# Reading a nanobody interface, change by change

Target, from the Alligator mississippiensis NACHT, LRR and PYD domains-containing protein 3-like isoform X4: MSMDRRCADLESSLKHLGKAELKEFKVKLNKYKPQGGFQPVLWSELESADTLDIVRVLRGHFVEPYALQVAADIMALINKKDLESTLRQAHDLISIEAVQLR

Starting binder, a nanobody (VHH) of 118 residues: QVQLVESGGGLVQAGGSLRLSCAASGSTYSIKLMGWYRQAPGKQRDFLAVIGSTGITKYADSVKGRFTISRDNAKNTAYLQMNSLKVEDTAVYYCAAVTYVNIGKFYWGQGTQVTVSS

In silico complex, binder last:
Amino acid sequence: MSMDRRCADLESSLKHLGKAELKEFKVKLNKYKPQGGFQPVLWSELESADTLDIVRVLRGHFVEPYALQVAADIMALINKKDLESTLRQAHDLISIEAVQLR
Amino acid sequence: QVQLVESGGGLVQAGGSLRLSCAASGSTYSIKLMGWYRQAPGKQRDFLAVIGSTGITKYADSVKGRFTISRDNAKNTAYLQMNSLKVEDTAVYYCAAVTYVNIGKFYWGQGTQVTVSS
């Protein structure tokens, strides 16, 4: 349930990018320096990637929910403030759900 | 590495109010969630409230309507406003934080005592 929601949020946000914006997203993602011991994404994984490929790359490299945070950081770098906000809110909701409450 | 320091605890009469603060230091850029728990003598630590980086909140049913969590991201500080305090709210109050990269790992403060007298 939460896994499907995270995939849907990521995919839907990336689908709002035009071709030039998606290329900029890829360039920024290739240069992104992740925290927590995660490895950077190589250009060979991004060069020919479409939206669904990028979702798979983000999930495979960063696991959830960190993939949502990485995507939000990239949206900020490419000045897509509305998409950044959407992803950060989705990340908050999923993170709150993931912590134990009792 | 995240360090948390609570403040604002003390003695308050029933029906009164108290505001707790939790200042975070260290790798604060990585903090996603900040929250408050409490532990009364002889009881387990109970969840009270949590707030995410965008301001989304969740409360335990027992304190909803009386307690309000808030956050100032520029100061890396969370607050717990406690109103209509009851004797049964007497406990050590703990701040907690969770980072972006490991939602399962909690960082804890040392706690601040809140004592509600009748």

The site is mostly helical, taking in target P65, Y66, Q69 and much of R88 to Q100, with target Q35, G36, F38 and R102 in loops. All structures and binding outcomes here are computed predictions, unconfirmed by measurement.

Each variant is made from the template, the best design so far, and compared with it. Residues belong to the binder unless marked as the target's. Numbering is sequential along each chain, and CDR1 to CDR3 are the binder's recognition loops.

## 1. L33V/V50D/Y100T

L33 in CDR1 touches target S95, I96 and V99; V50 in CDR2, target I96; and Y100 in CDR3, target Y66, Q69 and H91. Following L33V/V50D/Y100T, how does binding compare with the template's?

It is predicted to be worse. The binder sits differently: V33 keeps only target V99, D50 forms a salt bridge with target R102, and T100 has no steady partner. Lost packing probably outweighs the new charge pair.

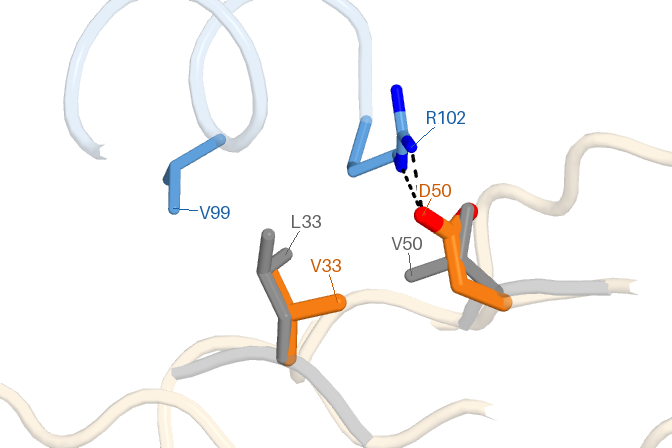
L33V and V50D near target V99 and R102, with the old binder laid onto the new pose (old side chains gray, new orange, target residues blue). Dashes in these pictures mark polar contacts in a single prediction; the text counts only contacts that most of the models share.

## 2. Y29L

Y29 in CDR1 only grazes target Q35. Is Y29L harmful or helpful to the complex?

Helpful, by prediction, and this variant becomes the template. L29 makes no lasting target contact, so the contacts leave the gain unexplained.

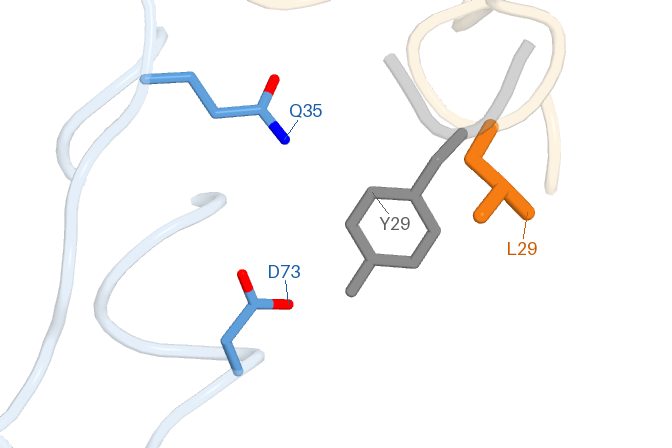
Y29L with target Q35 and D73.

## 3. T54R/V101L/I103Y

T54 in CDR2 hydrogen-bonds to target D92 and touches target R88 and Q89. In CDR3, V101 meets target Q35, G36 and Y66, and I103 meets target P65 and A98. Should T54R/V101L/I103Y keep, gain or lose binding?

A large loss is predicted. No reliable pose emerges, so crowding by the bulkier arginine and tyrosine is only a guess.

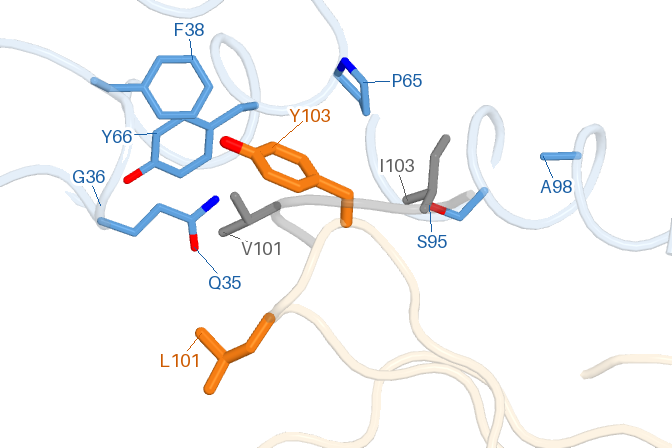
I103Y and V101L with target Q35, P65, Y66 and A98.

## 4. L33I/I56F/I103M

L33 rests on target S95, I96 and V99; I56 in CDR2 on target Q89, D92 and L93; and I103 on target P65 and A98. How would L33I/I56F/I103M alter engagement?

Predicted engagement weakens greatly, and the binder cannot be placed with confidence. All three positions stay hydrophobic, suggesting that shape matters too.

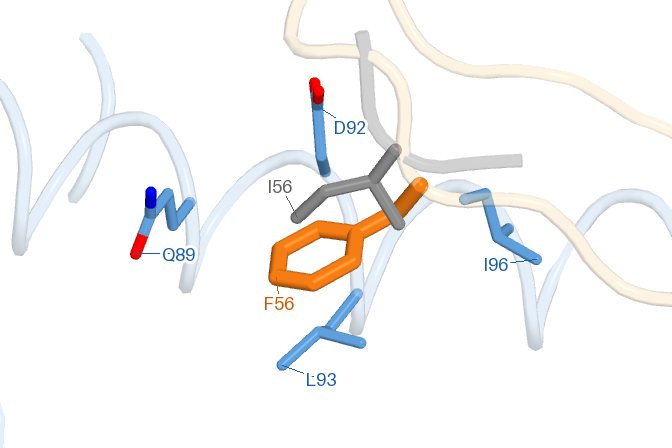
I56F with target Q89, D92, L93 and I96.

## 5. Y100V/I103V/G104D

Y100 hydrogen-bonds to target Q35 and touches target Y66, Q69 and H91. I103 meets target P65 and A98, while G104 has no steady partner. Is binding stronger or weaker with Y100V/I103V/G104D?

Far stronger, as modelled, making this the template. V100 gives up only target Q35, V103 adds target S95, and D104 stays free. Elsewhere, K32 loses a hydrogen bond to target H91. The compact valines may fit the helices better, but no single change can be credited.

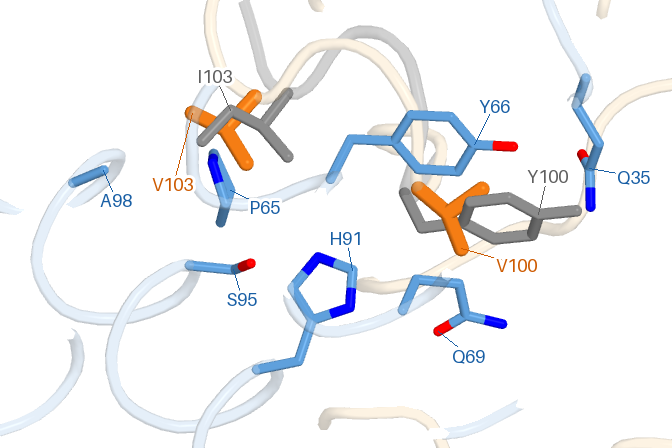
Y100V and I103V with target P65, Y66, Q69, H91 and S95.

## 6. S53T

S53 in CDR2 hydrogen-bonds to target D92 through both backbone and side chain. What does S53T do to complex formation?

It is predicted to be strongly disfavoured. T53 keeps both bonds, so the contacts do not explain the loss.

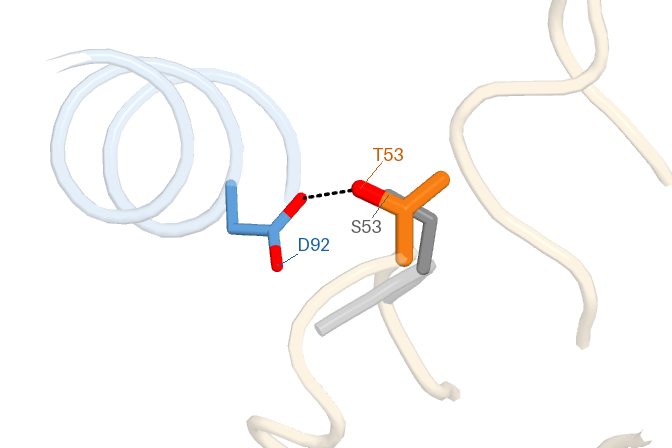
S53T with target D92.

## 7. L33I/V101I/V103F

L33 lies against target S95, I96 and V99; V101 against target Q35, G36, F38 and Y66; and V103 against target P65, S95 and A98. How does L33I/V101I/V103F compare with the template?

Its predicted binding is far worse. I33 keeps the same partners, but I101 retains only target Q35, and F103 trades target A98 for target H91. The larger CDR3 side chains may fit poorly.

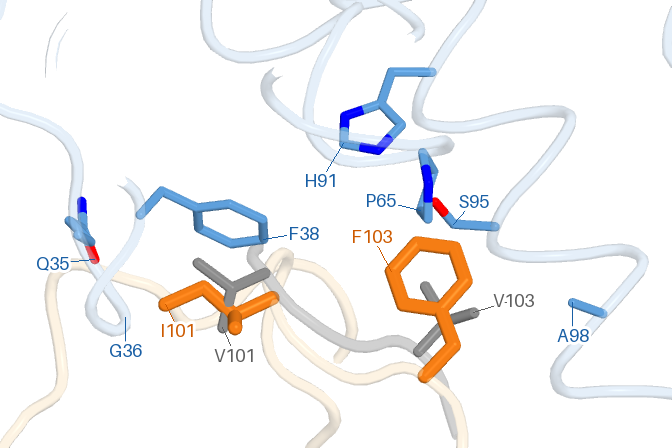
V103F and V101I with target Q35, F38, P65, H91 and S95.

## 8. K32R

K32 in CDR1 forms a salt bridge with target D92, touches target H91 and hydrogen-bonds to the backbone of target R88. Does K32R harm or help?

Neither: the prediction is roughly neutral, and the template stays. R32 keeps the bridge and hydrogen-bonds to target Q69 and H91, but lies near positively charged target R88, while S53 loses a bond to target D92. Gains and costs plausibly cancel.

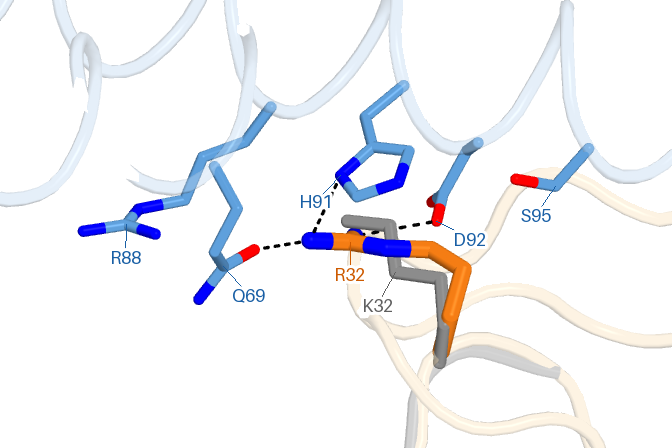
K32R with target Q69, R88, H91 and D92.

## 9. S53T/I56L/F106Y

S53 hydrogen-bonds to target D92, I56 touches target Q89, D92, L93 and I96, and F106 in CDR3 touches target V99. Is S53T/I56L/F106Y expected to keep, gain or lose binding?

It is expected to lose heavily. T53 keeps the bonds, L56 loses target Q89, and Y106 moves to target R102. K32, L33 and V103 also shed contacts, suggesting a looser fit overall.

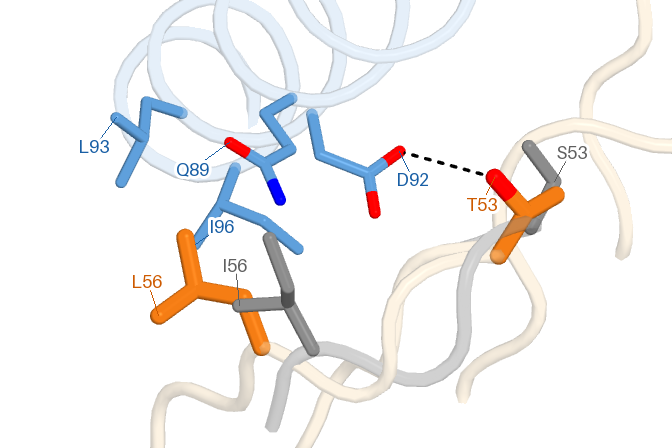
I56L and S53T with target Q89, D92, L93 and I96.

## 10. I56D

I56 covers target Q89, D92, L93 and I96. How would I56D affect engagement?

Computed engagement weakens sharply. The pose shifts, leaving D56 without steady contact. A carboxylate probably suits neither the hydrophobic patch nor the negative charge of target D92.

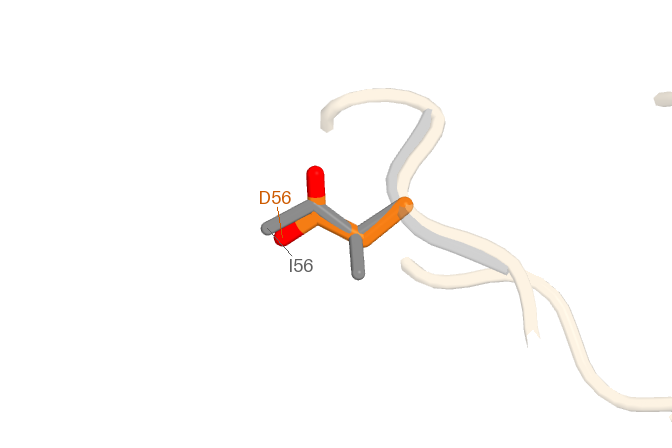
I56D, with the old binder laid onto the new pose.

## 11. S53T/G55R/F106I

S53 hydrogen-bonds to target D92, which G55 just brushes, and F106 rests on target V99. Which word fits binding after S53T/G55R/F106I, stronger or weaker?

Stronger, by prediction, and all three changes enter the template. T53 keeps the bonds, R55 still only brushes target D92, and I106 lies against target R102. Since S53T alone fared badly, its companions probably offset or alter its effect, though the contacts do not show how.

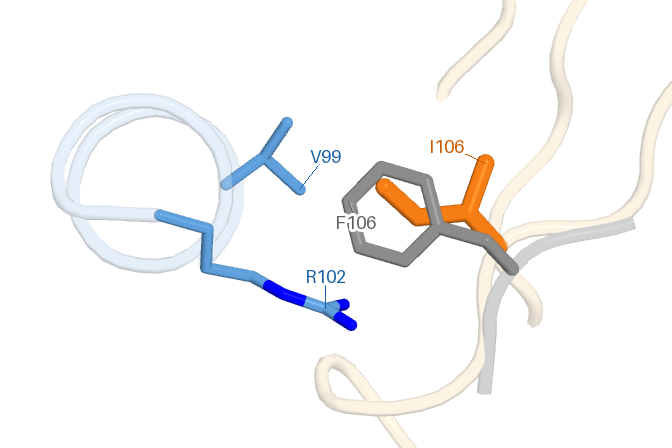
F106I with target V99 and R102.

## 12. T54R

T54 sits against target R88, Q89 and D92, hydrogen-bonding to the last through backbone and hydroxyl. What does T54R do to complex formation?

It is predicted to be greatly disfavoured. R54 touches only target R88, and T53 also loses a bond to target D92. Broken hydrogen bonds and repulsion between the arginines are the likely causes.

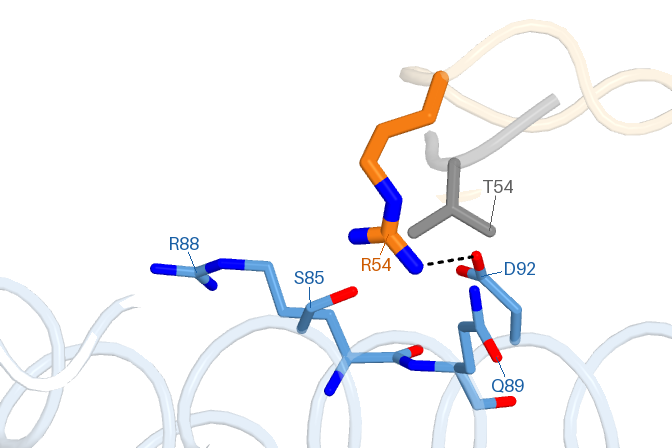
T54R with target R88, Q89 and D92.

## 13. G52P

G52 in CDR2 scarcely reaches target D92. Following G52P, how does binding compare with the template's?

It is predicted to be far worse. P52 presses against target D92, but T53 loses both bonds to that residue, and T54 loses target Q89. Rigid proline probably distorts a turn that glycine allows.

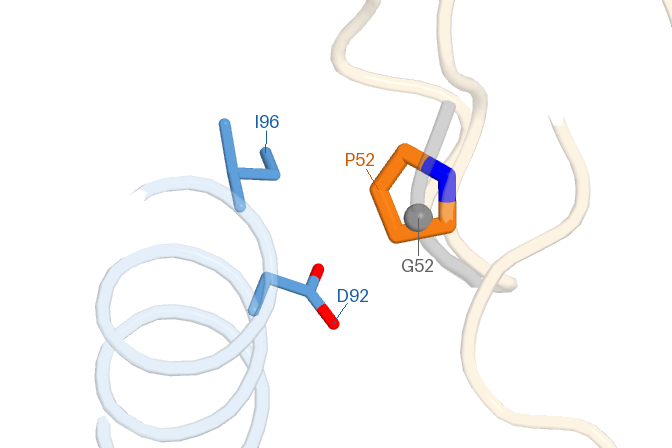
G52P with target D92 and I96.

## 14. L29R/L33M/I106K

In this template L29 touches target Q35, L33 touches target S95 and I96, and I106 touches target R102. Is L29R/L33M/I106K harmful or helpful?

Very harmful, as computed. R29 disengages, M33 adds target V99, and K106 swaps packing for a hydrogen bond to the backbone of target R102. S30 loses its hydrogen bonds to target Q35, so a loosened CDR1 may contribute.

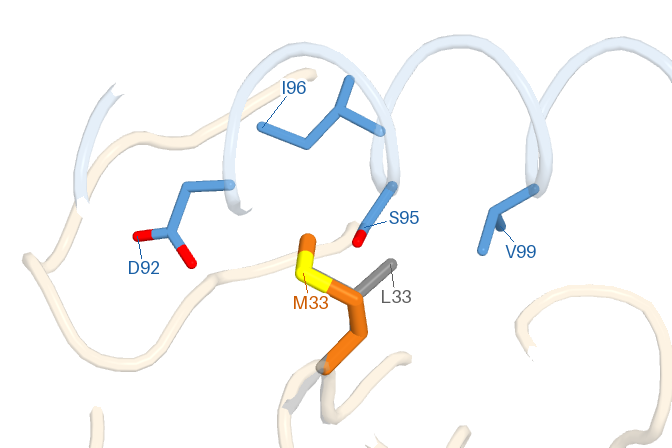
L33M with target S95, I96 and V99.

## 15. T54G/I56F/V103M

T54 hydrogen-bonds to target D92 and touches target R88 and Q89. I56 meets target Q89, D92 and L93, and V103 meets target P65, S95 and A98. Should T54G/I56F/V103M keep, gain or lose binding?

A large loss is expected. G54 keeps only its backbone bond. F56 trades target Q89 for target I96 and bonds through its backbone to target D92, while M103 touches target S95 and V99. The missing threonine may matter, but its effect is not isolated.

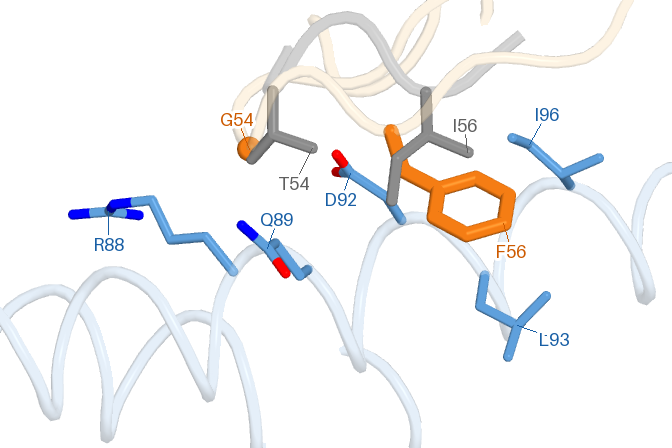
I56F and T54G with target Q89, D92, L93 and I96.

## 16. S30W

S30 in CDR1 hydrogen-bonds to target Q35 through backbone and side chain. How would S30W alter engagement?

Modelled engagement weakens. W30 leans on target Q35 without either bond, and L29 loses its contact there. Bulk seems a poor substitute for those bonds.

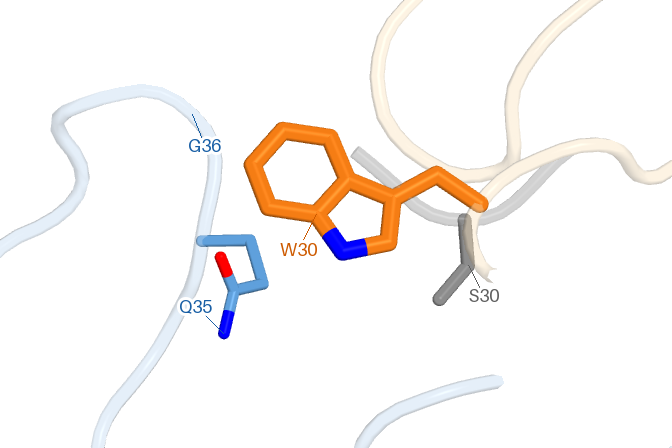
S30W with target Q35 and G36.

## 17. K32R/T54V/V101N

K32 holds target D92 by a salt bridge and T54 holds it by hydrogen bonds, while V101 touches target Q35, F38 and Y66. Is binding stronger or weaker with K32R/T54V/V101N?

Far weaker, by prediction. R32 loses the bridge and hydrogen-bonds to target S95, V54 keeps its packing but lacks the hydroxyl bond, and N101 touches only target G36. A poorer hold on both target D92 and the aromatic patch probably contributes.

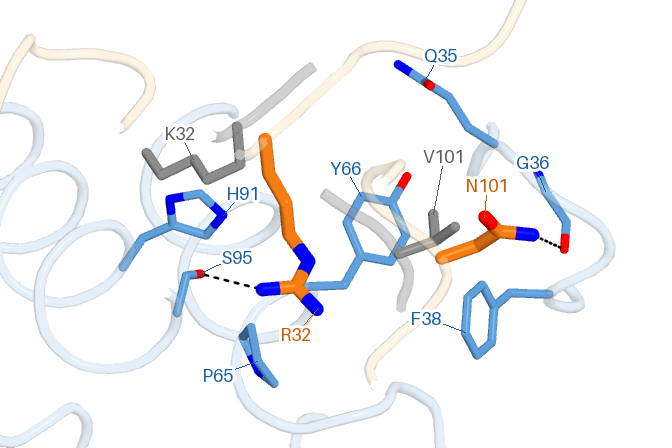
K32R and V101N with target G36, F38, Y66, H91 and S95.

## What this target wants

The best design carries Y29L/S53T/G55R/Y100V/I103V/G104D/F106I and is predicted to bind far better than the start, with a confidently modelled interface.

Its sequence: QVQLVESGGGLVQAGGSLRLSCAASGSTLSIKLMGWYRQAPGKQRDFLAVIGTTRITKYADSVKGRFTISRDNAKNTAYLQMNSLKVEDTAVYYCAAVTVVNVDKIYWGQGTQVTVSS

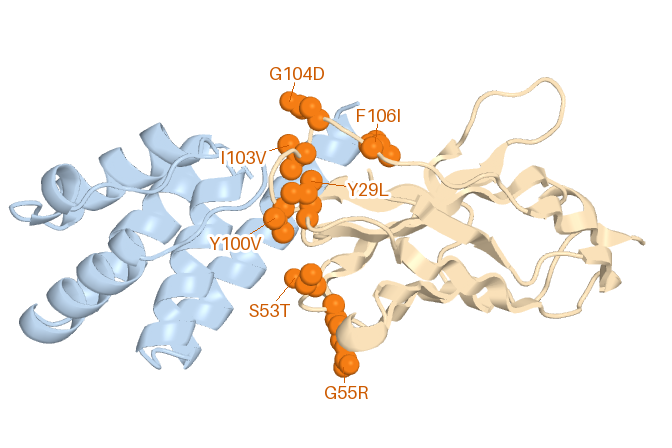
The whole final complex, target pale blue and binder pale orange, with side chains that differ from the start as orange spheres.

The predictions favour a polar network around target D92: a positive side chain at binder position 32, hydroxyls at 53 and 54, and glycine at 52. Threonine at 53 succeeds only alongside G55R/F106I. Small, polar S30 provides a second anchor at target Q35.

Around these bonds, they favour aliphatic packing: L33, V50 and I56 along the helix bearing target L93 and I96, and compact valines at binder positions 100, 101 and 103 against target F38, P65, Y66 and H91. L29 and I106 serve at the edges. Most of these preferences come from combined changes and are less certain individually.

The predictions argue against negative charge at binder position 56, arginine at 54, proline at 52, tryptophan at 30 and, more tentatively, larger side chains at 101 and 103.